# Minibinder variants against an RNA-binding protein from Bacillota

The target was an RNA-binding protein from Bacillota.

Target sequence: MLTNVQKRFLRKEAHDIDAIFQVGKGGVSPNLIKQVAEALEVRELIKISILQNCDEPKEEVAEMISSRSGSELVQIIGRTIILYKESRNKKQIQLP

Starting minibinder: GEREKREVARILEELIRYFRRSDPELASEFAHYLKELRNGEFSAKDVIQTAIEDLRELEEDLRAAGLTGENLRVIRAIHEYVRRLKEIQRRLNQ

All structures and binding outcomes here are predictions, with no affinity measurements behind them.

1. Glu29Ile, in the binder's second helix, was favored by the calculation over the starting design. The glutamate had rested against the target's Arg11, whereas the isoleucine lay against Arg8. Arginine carries its charge at the end of a hydrocarbon stem, and a branched, nonpolar side chain may have suited that stem better. This variant became the incumbent.

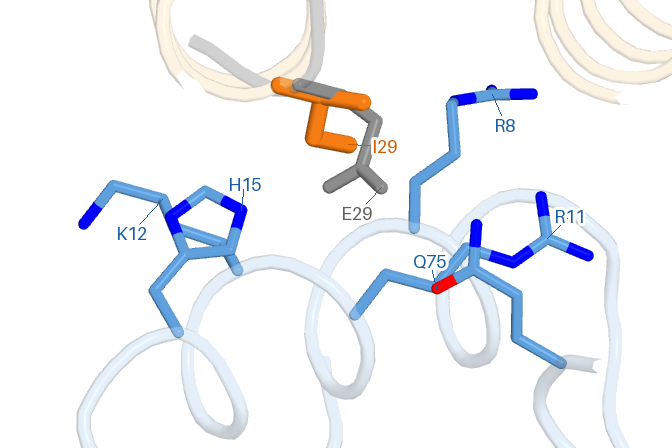
Glu29Ile, with the old side chain in gray, the new one in orange, and target residues including Arg8, Arg11 and Lys12 in blue. In every panel, a dashed line is a polar contact in that particular model; the text follows the consensus of the predictions, so the two can differ.

2. Glu57Lys, Glu60Ile and Asp61Glu, all in the third helix, made the modelled interaction much weaker. Each original residue had hydrogen-bonded to the target's Asn4, while Glu57 formed a salt bridge with target Arg11 and Asp61 with Arg8. The variant could not be placed reliably. Putting lysine beside these arginines was a plausible cause, though the mutations were not separated. The incumbent stayed.

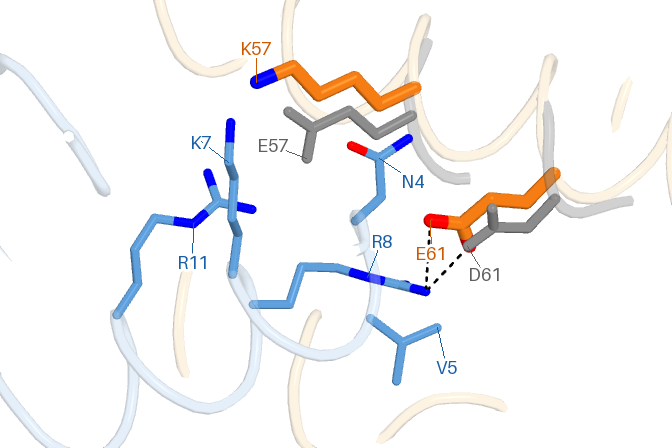
Glu57Lys and Asp61Glu beside the target's Asn4, Lys7, Arg8 and Arg11.

3. With Phe42Ile, Asp54Leu and Glu60Arg, the design was expected to be a far weaker binder and was set aside. Phe42, in a loop, had leaned on target Ile77, Asp54 had paired with Arg11, and Glu60 had hydrogen-bonded to Asn4. No dependable arrangement emerged. Removing two acids and adding an arginine probably made the binder a poorer match for the positively charged target helix.

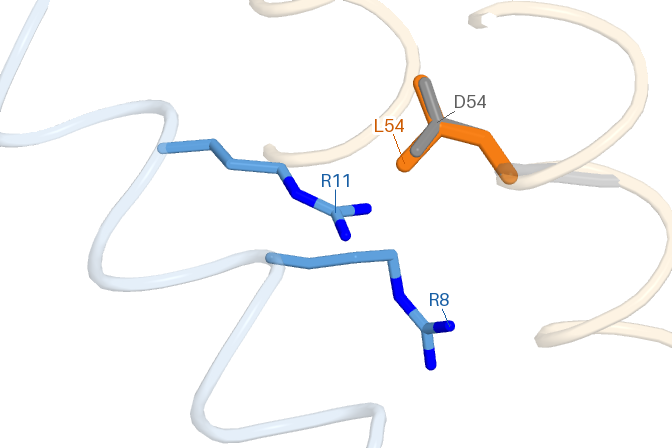
Asp54Leu, overlaid on the incumbent's pose, near target Arg8 and Arg11.

4. The calculation strongly disfavored Glu25Phe together with Asp61Phe. In the incumbent, which was kept, Glu25 lay along the target's Lys12, and Asp61 engaged Asn4 and Arg8. Phenylalanine can supply neither the hydrogen bond nor the salt bridge that Asp61 made, which may explain why the variant had no well-defined position on the target.

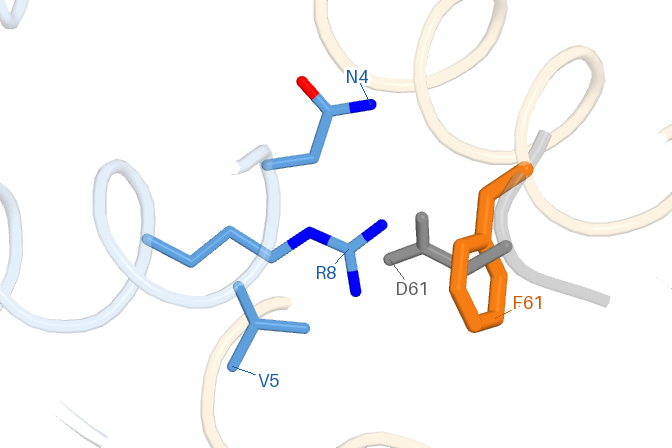
Asp61Phe with the target's Asn4, Val5 and Arg8.

5. The calculation strongly favored Glu25Asp together with Thr50Asn. Asp25 turned a packing contact with target Lys12 into a salt bridge. Asn50 kept threonine's hydrogen bond to target Gln75 and its contact with Ile77, and also hydrogen-bonded to the backbone of Ile76, perhaps because an amide reaches farther than a hydroxyl. Elsewhere, binder Asp23 and Leu26 picked up target Arg8, and Ile29 met Arg11. Neither mutation could be credited alone, and both were carried forward.

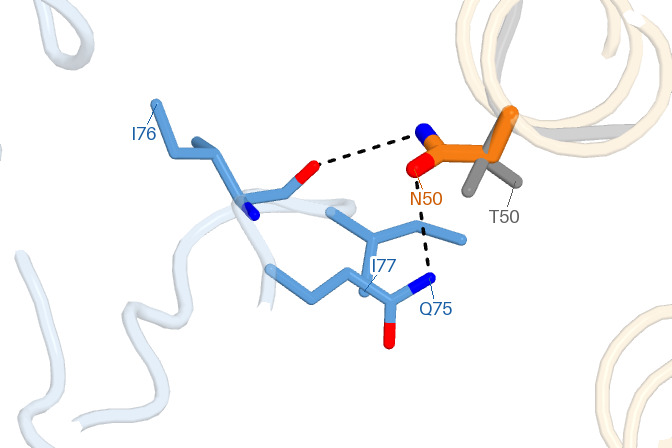
Thr50Asn alongside target Gln75, Ile76 and Ile77.

6. Asp23Tyr, Asp46Met and Asp54Tyr gave a much weaker modelled interaction than the new incumbent. These aspartates had formed salt bridges with the target's Arg8, Lys58 and Arg11, respectively, and Asp46 had also hydrogen-bonded to the backbone of Gly78. Lost charge and added bulk could both have contributed, but the complex was too uncertain to tell. None of the mutations was kept.

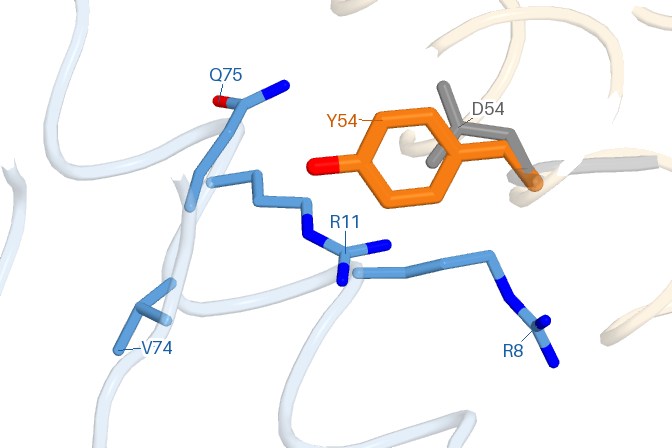
Asp54Tyr, superimposed on the incumbent's pose, with target Arg8, Arg11, Val74 and Gln75.

7. A variant carrying Ile29Ala and Asp61Asn was expected to bind far more weakly and was dropped. By then, Ile29 nestled among the target's Arg8, Arg11 and Lys12, a span that alanine is probably too small to cover. Asparagine resembles Asp61 in shape but lacks the charge for its salt bridge to Arg8. These remained inferences, since no trustworthy bound structure resulted.

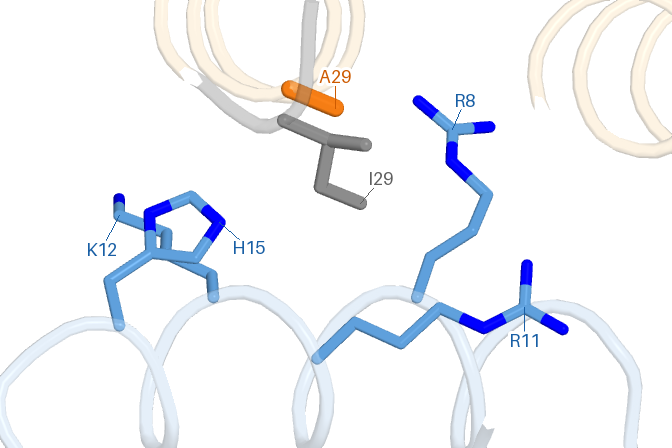
Ile29Ala among target Arg8, Arg11, Lys12 and His15.

8. His32Gln, Tyr33His and Glu53Trp were heavily disfavored by the calculation, leaving the incumbent in place. His32 had sat against target His15, Tyr33 had hydrogen-bonded to Gln75 while touching Ile77, and Glu53 had formed a salt bridge with Arg11. The variant's placement was unresolved. Histidine may have been too short to do tyrosine's job, and tryptophan offered the arginine no negative charge.

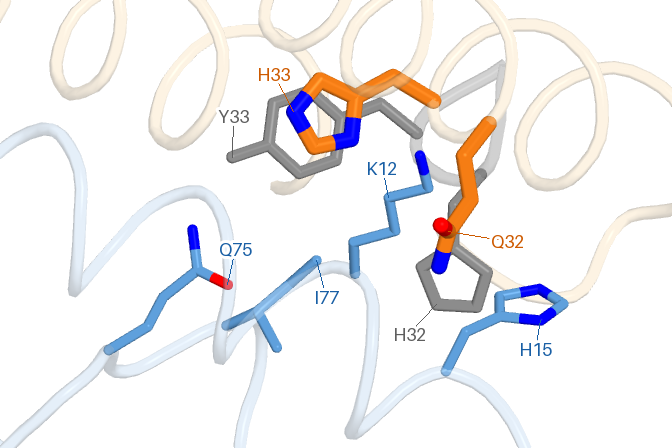
Tyr33His and His32Gln with the target's Lys12, His15, Gln75 and Ile77.

9. After Leu26Trp and His32Thr, both in the second helix, the modelled interaction became much weaker. Leu26 had contacted target Arg8, and His32 had contacted His15. Tryptophan might have crowded the first site, while threonine is smaller than histidine and sits less comfortably in helices. Without a reliable complex the cause stayed open, and the pair was discarded.

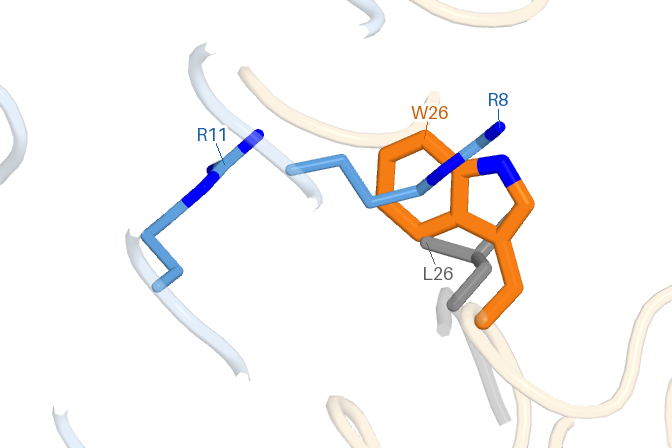
Leu26Trp near target Arg8 and Arg11.

10. Ser28Thr, Asp46Glu and Glu60Asn produced a design expected to be a much weaker binder. Thr28 still touched target Lys12, and Glu46 kept the bonds to Lys58 and the Gly78 backbone, but Asn60 let go of Asn4. Binder Glu57 gained a salt bridge to target Arg8 as Asp23 and Leu26 lost that residue, and Asn50 lost its bond to the Ile76 backbone. Modest substitutions seemed to have shifted the wider fit. The incumbent was retained.

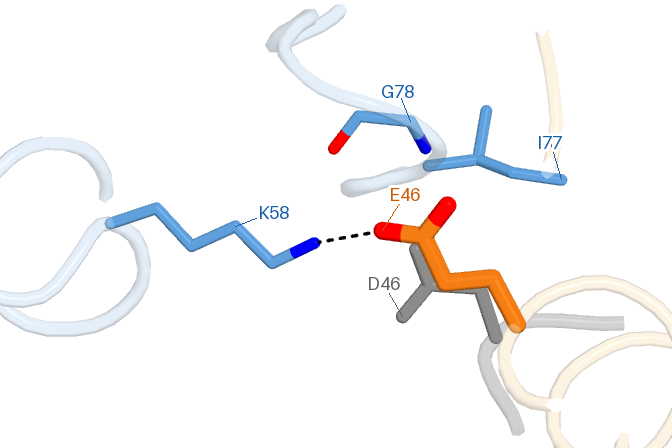
Asp46Glu beside the target's Lys58, Ile77 and Gly78.

11. Pairing Asn50Ala with Asp54Ile weakened the modelled interaction greatly, so neither was adopted. Ala50 still touched target Ile77 but gave up the hydrogen bonds to Gln75 and Ile76. Ile54 rested on Arg11 where aspartate had made a salt bridge. Binder Asp23 and Leu26 also lost target Arg8, and Asp46 lost its bond to Gly78. Nonpolar contact apparently could not replace the polar pairings.

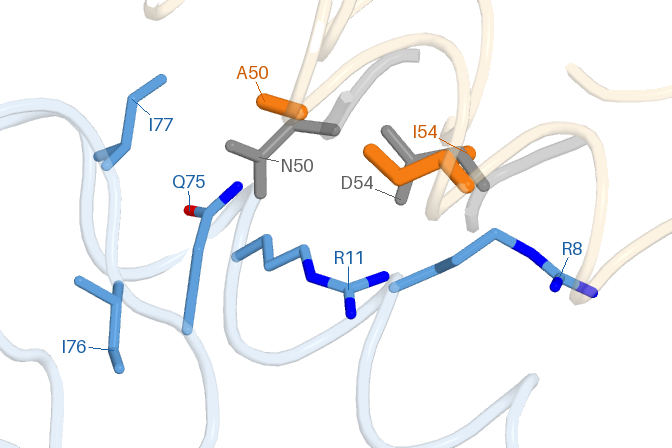
Asn50Ala and Asp54Ile with target Arg11, Gln75, Ile76 and Ile77.

12. Glu36Leu, in the second helix, was disfavored by the calculation and left behind. Neither side chain made a lasting contact with the target, although binder Asp46 lost its hydrogen bond to the backbone of target Gly78. Direct contacts did not explain the result; a small shift in fit or the reduced negative charge might have mattered.

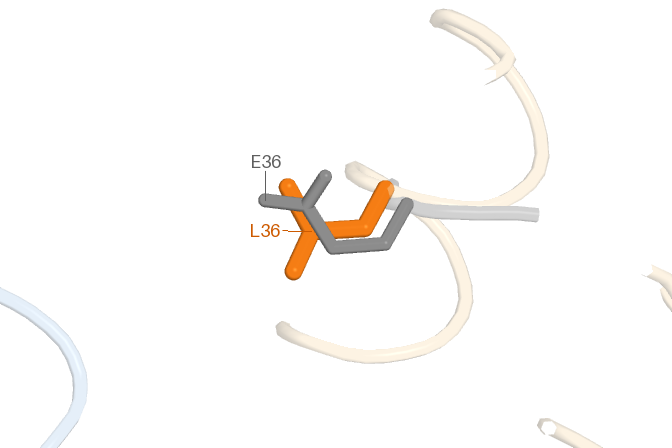
Glu36Leu, with no target residue near enough to be drawn.

13. Ser28Asp, Ile29Lys and Glu41Phe were expected to make a far weaker binder. Ser28 had touched target Lys12, Ile29 had lain among Arg8, Arg11 and Lys12, and Glu41 had only grazed Gly78. Lysine at position 29 would bring a positive charge into an already positive cluster, so repulsion was a reasonable suspect, though no clear binding mode was found. The incumbent held.

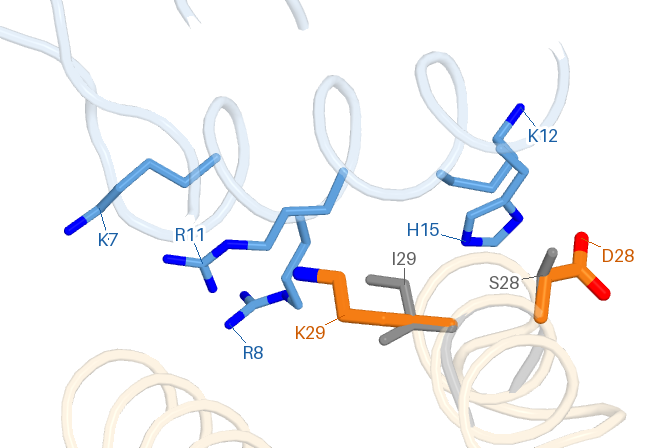
Ile29Lys and Ser28Asp, laid over the incumbent's pose, with target Arg8, Arg11, Lys12 and His15.

14. Asp61Phe on its own was strongly disfavored by the calculation and was not kept. Replacing the aspartate that hydrogen-bonded to target Asn4 and paired with Arg8 was enough to leave the binder without a convincing placement. The site appeared to suit a small acid much better than an aromatic ring, and this mutation may also have accounted for the result of variant 4.

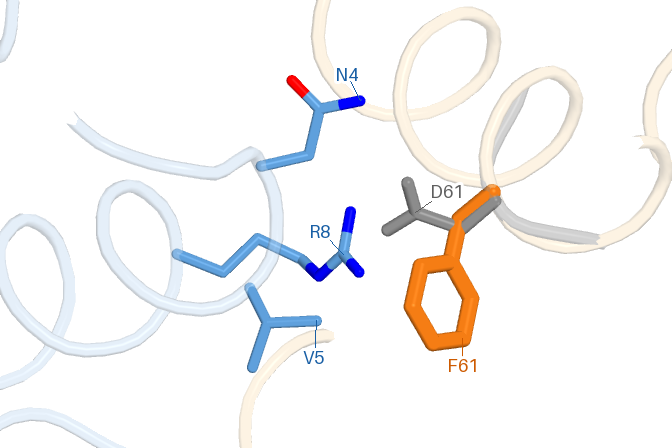
Asp61Phe, overlaid on the incumbent's pose, beside target Asn4, Val5 and Arg8.

15. With Asp46Ser and Asp54Gln, the modelled interaction grew much weaker, and the incumbent again stood. Both replacements were polar, but neither could reproduce the salt bridges to the target's Lys58 and Arg11, and the bound geometry became uncertain. This suggested that hydrogen-bonding ability alone was insufficient at one or both positions.

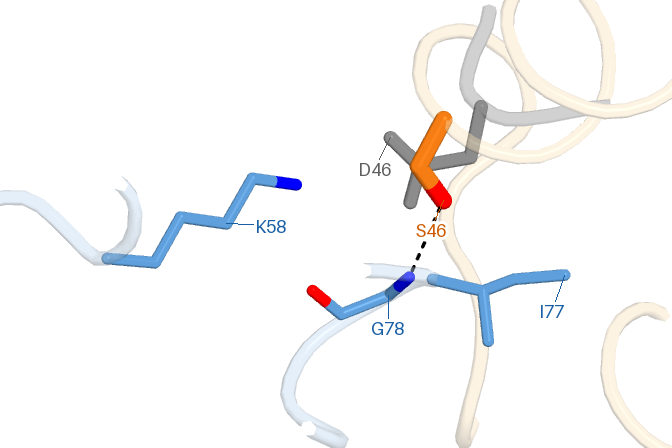
Asp46Ser near target Lys58, Ile77 and Gly78.

16. With Asp25Ile, Phe42Val and Val47Ile, the design was expected to be a stronger binder. Ile25 traded the salt bridge with target Lys12 for packing against Arg8, Phe9 and Lys12. Val42 kept phenylalanine's contacts with target Ile77 and Gly78, and Ile47 just brushed Ile77. Binder Asp23 and Leu26 lost Arg8, and Asp46 lost its hydrogen bond to Gly78. Broader nonpolar contact may have outweighed these losses, although no mutation was tested alone. All three entered the incumbent.

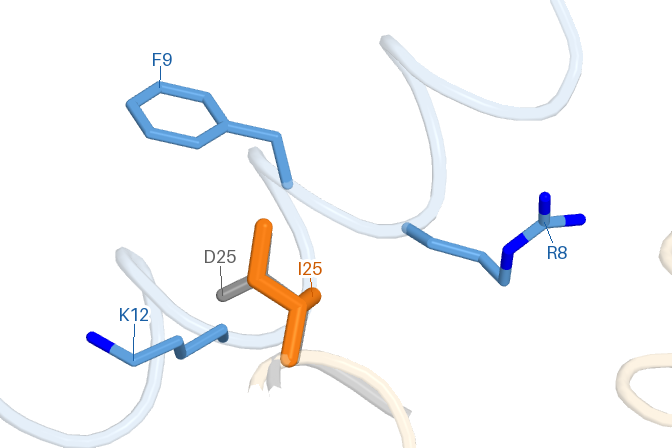
Asp25Ile with the target's Arg8, Phe9 and Lys12.

17. Ile25Asp, Asn50Ala and Glu57Asp left the modelled interaction far weaker and were rejected. Asp25 touched only target Lys12, and Ala50 stayed on Ile77 without the hydrogen bonds to Gln75 and Ile76. Asp57 still held Asn4 but lost glutamate's salt bridges to Lys7, Arg8 and Arg11, presumably for lack of reach. Binder Val42 also lost target Ile77, and Glu53 lost its salt bridge with Arg11.

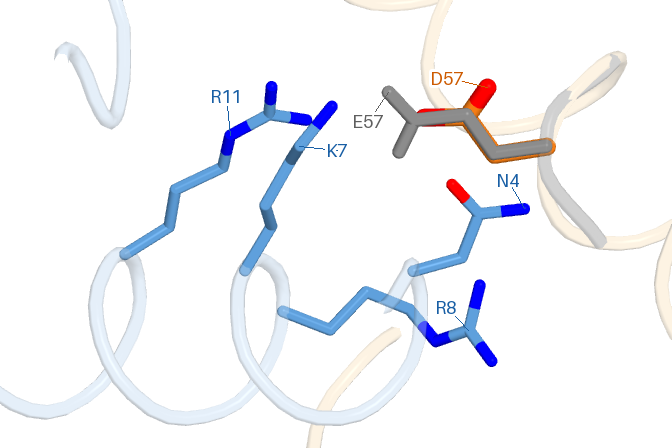
Glu57Asp beside target Asn4, Lys7, Arg8 and Arg11.

The best design overall was variant 16, which was expected to be a far stronger binder than the start. It differed from the starting sequence by Glu25Ile, Glu29Ile, Phe42Val, Val47Ile and Thr50Asn.

Final sequence: GEREKREVARILEELIRYFRRSDPILASIFAHYLKELRNGEVSAKDIIQNAIEDLRELEEDLRAAGLTGENLRVIRAIHEYVRRLKEIQRRLNQ

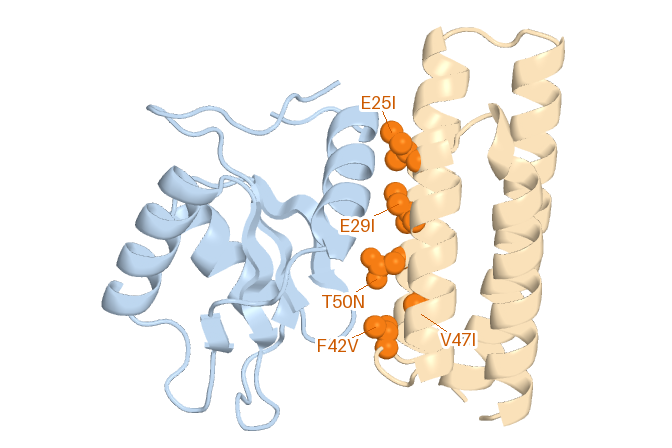
The whole final complex, with the target in pale blue, the binder in pale orange, and side chains that differ from the start as orange spheres.

Taken together, the predictions favored a binder that met the target's positive helix with both charge and nonpolar packing. On the binder's third helix, Glu53, Asp54, Glu57 and Asp61 paired with the target's cluster of Lys7, Arg8 and Arg11, while Glu57, Glu60 and Asp61 hydrogen-bonded to Asn4. On the second helix, isoleucines at 25 and 29 covered target Arg8, Phe9, Arg11 and Lys12, with Ser28 against Lys12 and His32 against His15. The evidence was most direct for Ile29 and Asp61, where single mutations were compared; the other preferences were inferred from combinations.

Along the target strand from Gln75 to Ile77, the favored designs combined hydrogen bonding with packing. Binder Tyr33 and Asn50 did both, with the asparagine also reaching the target backbone. Position 42 accommodated either phenylalanine or valine against target Ile77 and Gly78, and Asp46 supplied an acid for target Lys58.

The predictions argued against stripping acids from this face, adding positive residues at binder positions 29, 57 or 60, or placing phenylalanine at 61. Variants with alanine at 29 or 50, or the shorter aspartate at 57, were also disfavored, suggesting that a side chain needed enough reach as well as suitable chemistry.